# Editing a nanobody against a CpcT homolog

The starting design is a nanobody that sits with its CDR3 loop against strands and loops of the target, a phycocyanobilin lyase CpcT homolog from Nostoc sp. CDR1, CDR2 and some framework residues add further contacts. All structures and binding effects described here are computed, not measured.

Target sequence: MSFSPQLVNLGNYLAGEFDNREQALGEPIWFVHLRLWQRPVDLFSDDSITLFAEQANIVNLDRPYRQRILRLMPAPDSETGLYVQYYMPKNPSALIGAGRHPDLLKTLTPQQLELLPGCVLSVSQQTVAPNSYQFTASPLPNTCCTFSYLENTVQVSLGFAVTETELHTYDKGIDQETGKATWGAIVGPYRYTKREQY

Starting design: EVQLLESGGGEVQPGGSLRLSCAASGFIFSIAIMSWYRQAPGKQREWVSTILLGGSTLYAESVKGRFTISRDNAKNTLYLQMSSLRAEDTAVYYCAKGLHADEPFDEEYNSWGQGTLVTVKP

Numbering runs sequentially along each chain and follows no antibody scheme. Each candidate is compared with the working design, the best so far.

## D to N at position 102

In CDR3, D102 hydrogen-bonds to target Q55, Y65 and R66, forms a salt bridge with R66 and rests against Y190. Evaluate N here: is the predicted binder better, worse or equivalent?

Result: Worse, so D stays. N102 bonds instead to the backbone of target W30 and I186. The neutral amide probably suits the original polar site less well than a carboxylate.

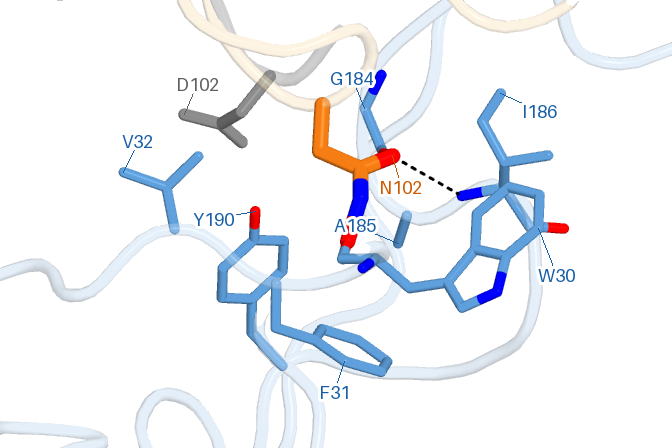
D to N at position 102, with the old side chain gray, the new one orange and target residues, including W30, I186 and Y190, blue. Each close-up shows one of several predicted models, with close polar atoms joined by dashes; the text counts only contacts that most of the models share.

## L to N at position 99

In CDR3, L99 only grazes target N57. What verdict would you give N for predicted binding?

Result: Unfavourable; modelled binding goes down, and L stays. N99 brushes target V32 and N57, which explains little. Hydrogen bonds lost elsewhere, to target W30 and N152, suggest an indirect effect.

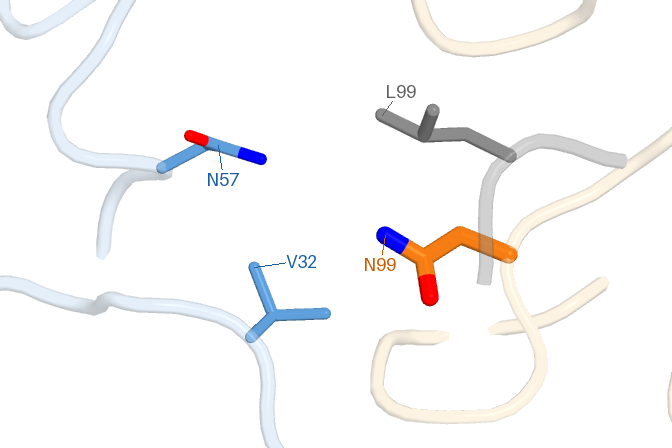
L to N at position 99, beside target V32 and N57.

## E to F at position 103

In CDR3, E103 lies against target Y65 and forms a salt bridge with R66. True or false: F strengthens predicted binding.

Result: True, computed binding improves, and F103 joins the working design. The ring contacts target Y65, R66 and W183, while binder D102 gains contact with target V32 and L34. Aromatic packing appears to be worth more here than the charge pair.

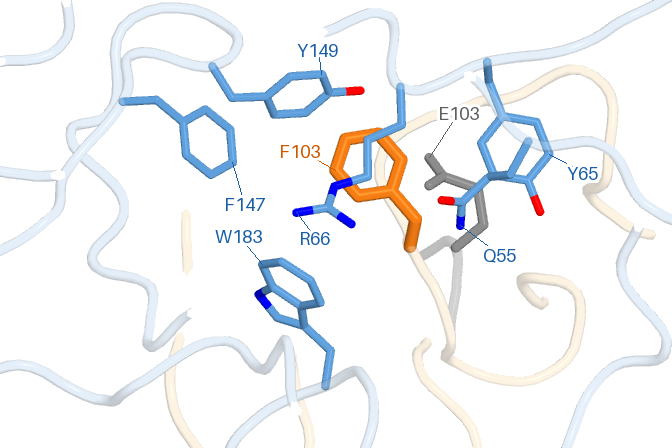
E to F at position 103, among target Y65, R66 and W183.

## F to L at position 105

The CDR3 residue F105 touches target Y149 and W183, and its backbone hydrogen-bonds to Y149. With L, is the nanobody predicted to bind more or less avidly?

Result: Less avidly, the prediction suggests, so F stays. L105 still touches target Y149 but loses W183 and the hydrogen bond. Leucine may be too small to span these aromatic residues.

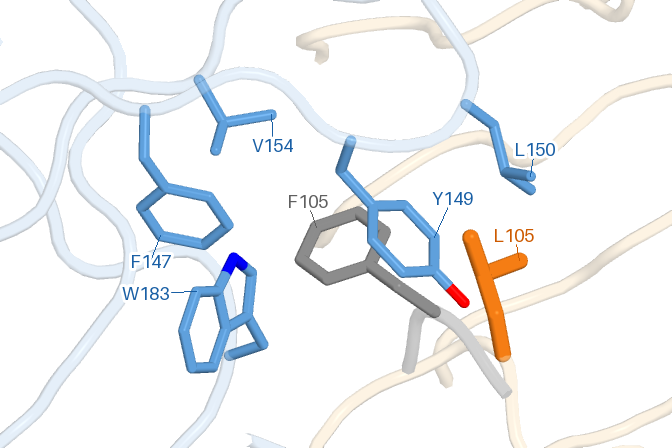
F to L at position 105, near target F147, Y149 and W183.

## H to F at position 100

In CDR3, H100 contacts target I29, W30 and V32 and hydrogen-bonds to the I29 backbone. Evaluate F: better, worse or equivalent in the prediction?

Result: A worse predicted binder, so H stays. F100 lies against target W30 and I186, and backbone bonds to target T182 and G184 disappear elsewhere. A ring unable to hydrogen-bond probably seats the loop differently.

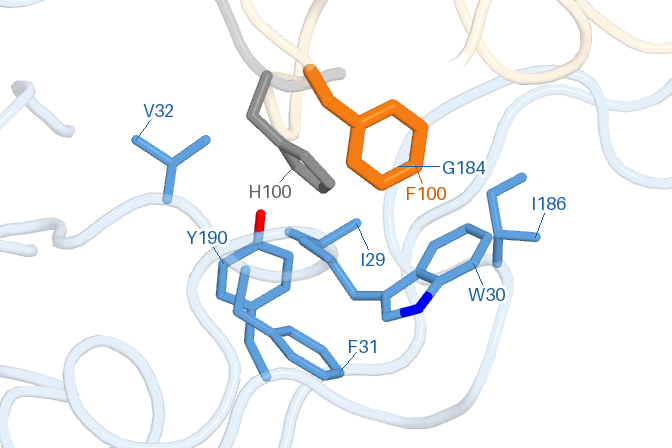
H to F at position 100, with target I29, W30, V32 and I186.

## L to Q at position 52

In CDR2, L52 rests on target T182 and W183. What verdict would you give Q?

Result: Unfavourable; predicted binding falls, and L stays. Q52 keeps target T182 but loses W183, probably because a polar amide is a poorer partner than leucine for the indole ring.

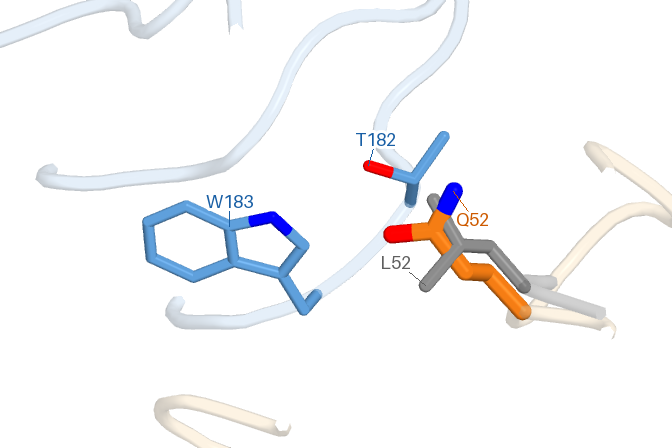
L to Q at position 52, beside target T182 and W183.

## D to N at position 102, alongside F103

With binder F103 in place, D102 touches target V32, L34 and Y190 and hydrogen-bonds to Q55 and Y65. True or false: N strengthens predicted binding in this setting.

Result: False; modelled binding gets weaker, and D stays. N102 retains only target Y65. Here D102 has no salt bridge to lose, so its advantage may lie in how the carboxylate accepts hydrogen bonds.

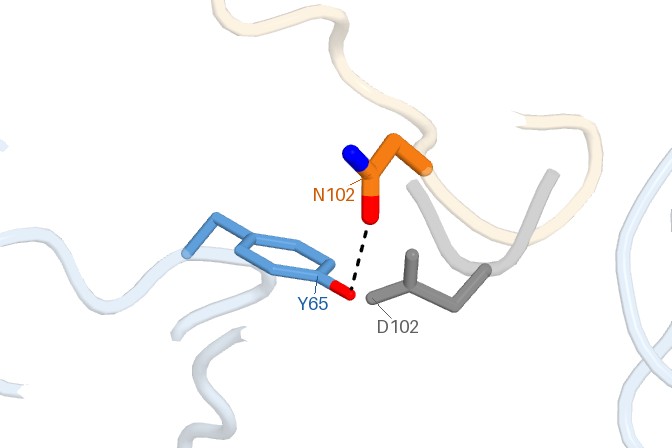
D to N at position 102 near target Y65, with the old binder laid onto the new pose.

## F to W at position 105

Binder F105 sits against target Y149 and W183. After an edit to W, is binding expected to be more or less avid?

Result: Less avid in the prediction, so F stays. W105 keeps target Y149 and reaches L150, but both it and binder P104 lose target W183. The larger ring system may not fit where phenylalanine does.

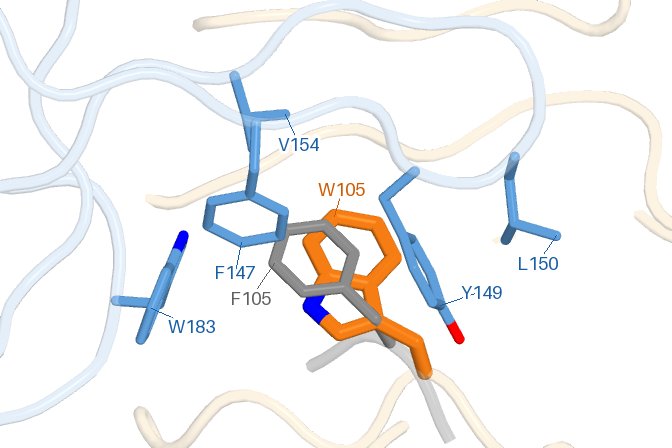
F to W at position 105, with target Y149, L150 and W183.

## A to L at position 101

In CDR3, A101 shares a backbone hydrogen bond with target G184. Evaluate L: is the predicted binder better, worse or equivalent?

Result: Better, and L101 is carried forward. The backbone bond survives, and the longer side chain reaches target W30 and I186. Covering this hydrophobic surface is the likely source of the gain.

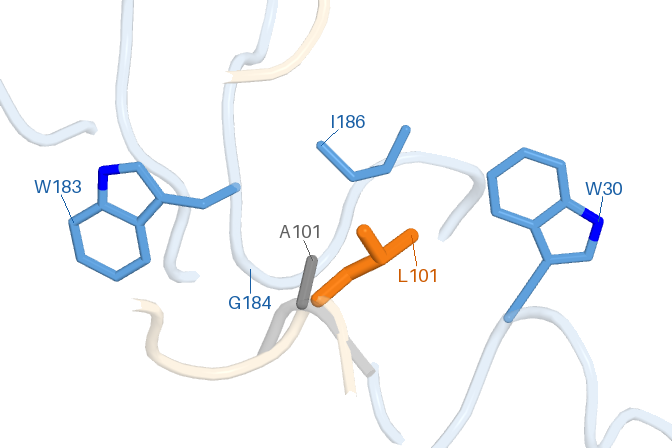
A to L at position 101, among target W30, G184 and I186.

## F to Y at position 103

Binder F103 now contacts target Y65, R66, Y149 and W183. What verdict would you give Y?

Result: Favourable; predicted binding goes up, and Y103 enters the working design. It keeps target Y65, R66 and W183, though not Y149. Elsewhere, binder H100 and K64 gain hydrogen bonds to target N57 and E151 respectively. The hydroxyl has no evident bonding partner, so the benefit may be indirect.

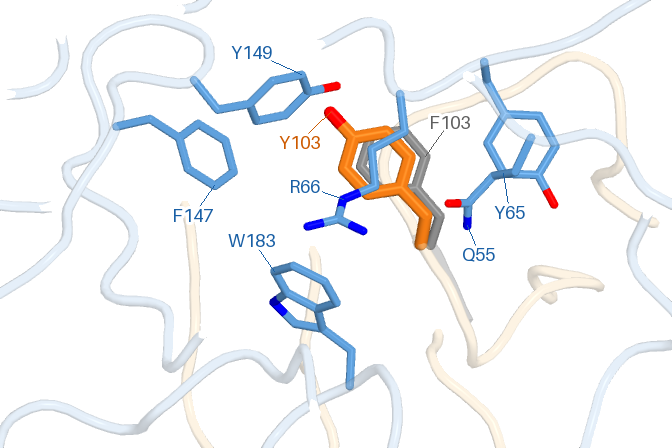
F to Y at position 103, near target Y65, R66, Y149 and W183.

## E to D at position 108

In CDR3, E108 lies against target R63 and forms a salt bridge with it. True or false: D strengthens predicted binding.

Result: False; computed binding is essentially unchanged, and E stays. D108 preserves both the contact and the salt bridge, suggesting that either length of acid can reach this arginine.

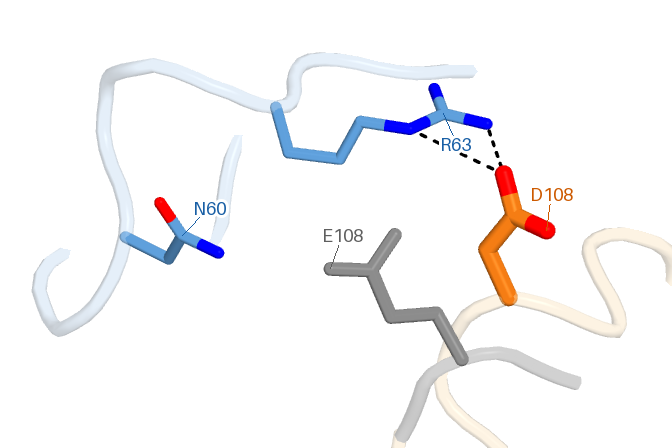
E to D at position 108, beside target N60 and R63.

## F to Y at position 105

Binder F105 now sits among target F147, Y149, V154 and W183. With Y, does the modelled nanobody bind more or less avidly?

Result: Far less avidly, the prediction suggests, so F stays. Y105 keeps these neighbours and even hydrogen-bonds to target W183, so its contacts alone do not explain the drop. Burying a hydroxyl in hydrophobic surroundings may cost more than the bond repays. Binder L52 also loses target W183.

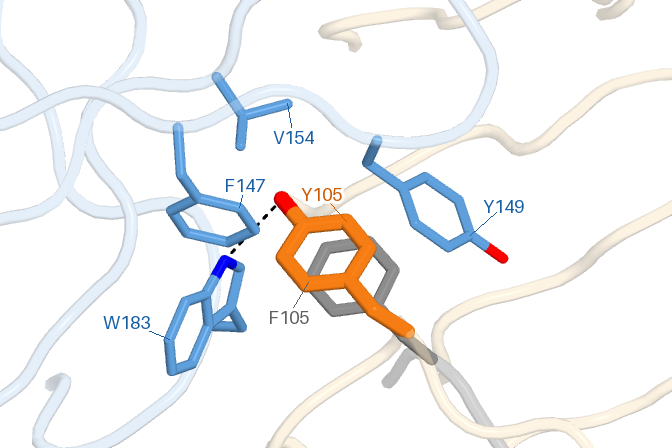
F to Y at position 105, among target F147, Y149, V154 and W183.

## Y to N at position 109

In CDR3, Y109 leans on target N60 and Y65. Evaluate N: better, worse or equivalent?

Result: An equivalent predicted binder, so Y stays. N109 exchanges the ring's packing for a hydrogen bond to target N60, apparently an even trade.

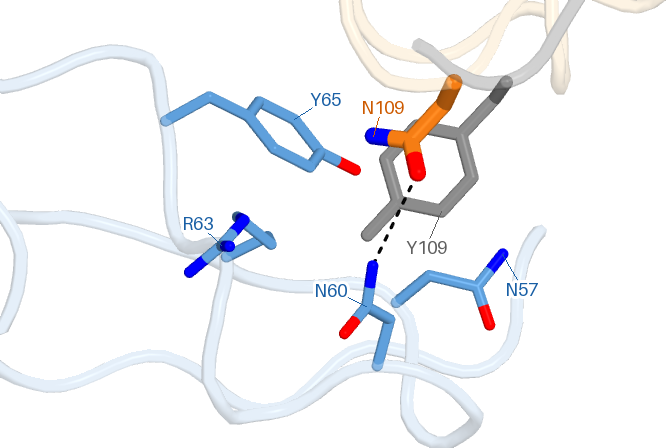
Y to N at position 109, near target N60 and Y65.

## Y to D at position 103

Binder Y103 presses against target Y65, R66 and W183. What verdict would you give D?

Result: Strongly unfavourable; predicted binding drops sharply, and Y stays. D103 touches target Y65 and hydrogen-bonds to Y149 but loses R66 and W183. Binder D102 regains its salt bridge to target R66, which seems a poor substitute for the missing ring.

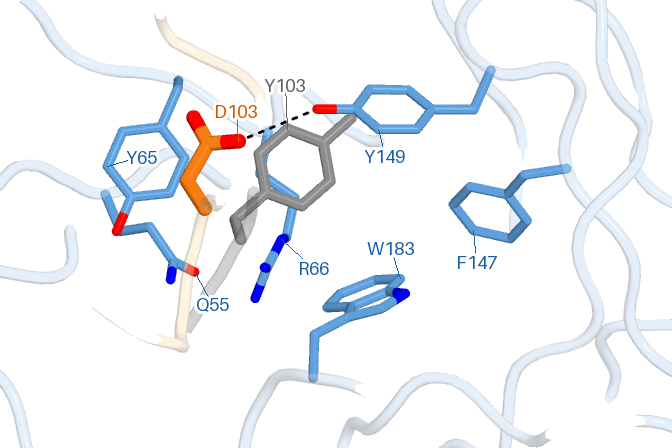
Y to D at position 103, with target Y65, R66, Y149 and W183.

## L to V at position 101

Binder L101 touches target W30 and bonds through its backbone to G184. True or false: V strengthens predicted binding.

Result: False; modelled binding weakens, and L stays. V101 holds the backbone bond but loses target W30. Valine is hydrophobic too, but probably too short to reach the ring.

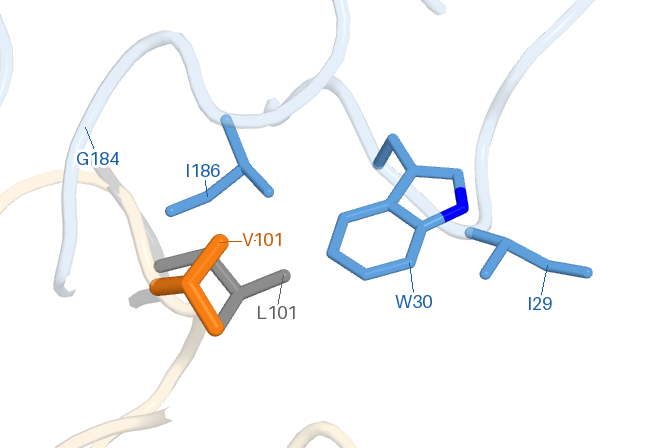
L to V at position 101, near target W30, G184 and I186.

## L to T at position 101

This candidate also starts from binder L101, with its contacts to target W30 and G184. With T, is binding expected to be more or less avid?

Result: Much less avid in the prediction, so L stays. T101 keeps only the backbone bond. Threonine resembles valine in shape, so the larger loss may reflect a hydroxyl facing hydrophobic surface.

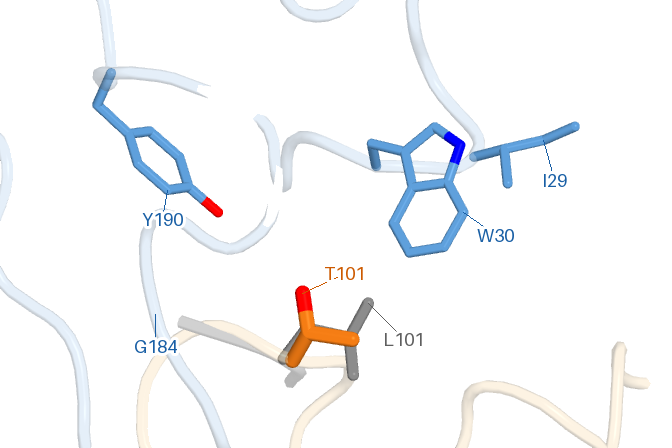
L to T at position 101, beside target I29, W30 and G184.

## L to T at position 52

Binder L52 lies across target T182 and W183. Evaluate T: better, worse or equivalent?

Result: A far worse predicted binder, so L stays. This candidate cannot be placed reliably on the target, leaving its contacts unknown. Together with the glutamine result, it suggests that this position needs a hydrophobic side chain.

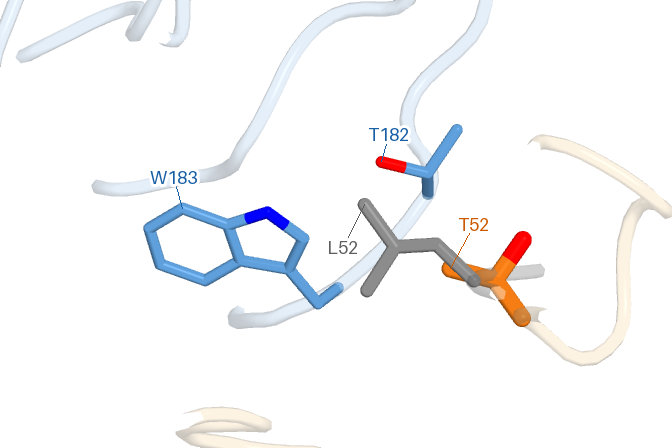
L to T at position 52, with target T182 and W183.

## S to Y at position 56

In CDR2, S56 now makes only glancing contact with target D175 and T182. What verdict would you give Y?

Result: Neutral; predicted binding is flat, and S stays. Y56 settles against both residues, but binder H100 loses target N57 and binder L101 loses target W30. The gains and losses may cancel.

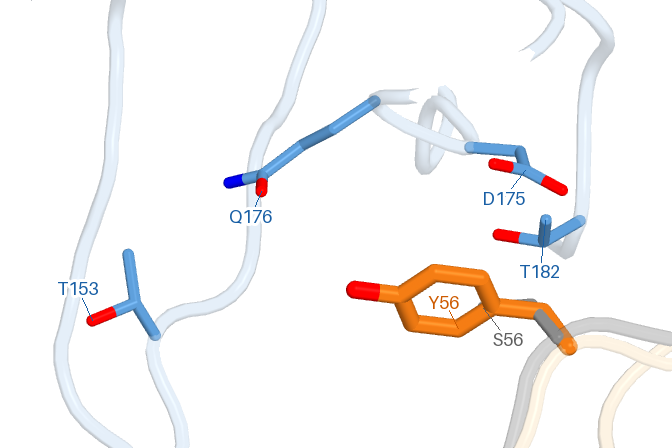
S to Y at position 56, near target D175 and T182.

## The final design

The best design carries A to L at position 101 and E to Y at position 103, the latter by way of F. It is predicted to bind far better than the starting design, and its interface is modelled with confidence.

Final design: EVQLLESGGGEVQPGGSLRLSCAASGFIFSIAIMSWYRQAPGKQREWVSTILLGGSTLYAESVKGRFTISRDNAKNTLYLQMSSLRAEDTAVYYCAKGLHLDYPFDEEYNSWGQGTLVTVKP

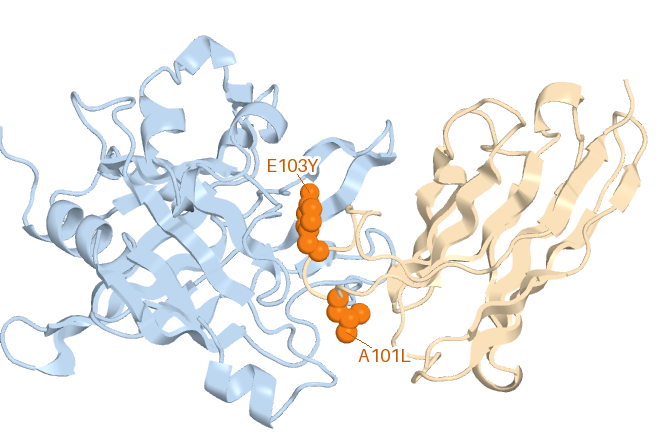
The whole final complex, with the target pale blue, the binder pale orange and the side chains that differ from the start as orange spheres.

## What this target wants from a binder

The predictions favour an interface carried by binder positions 100 to 105, supported by position 52. Target W183 is a shared contact for binder I33, L52, Y103, P104 and F105.

At position 103 they favour an aromatic ring, preferably tyrosine, against target Y65, R66 and W183. Position 101 does best with leucine, hydrophobic and long enough to reach target W30. Position 105 prefers phenylalanine to the smaller, larger and more polar alternatives tried, and leucine is preferred at 52 and 99. Polar groups matter too: binder H100 hydrogen-bonds to target N57, and binder D102 to target Q55 and Y65.

The predictions argue against acids at 103, short or polar side chains at 101, polar ones at 52, asparagine at 99 or 102, phenylalanine at 100 and tyrosine at 105. Positions 56, 108 and 109 tolerate the edits tried, with no predicted gain.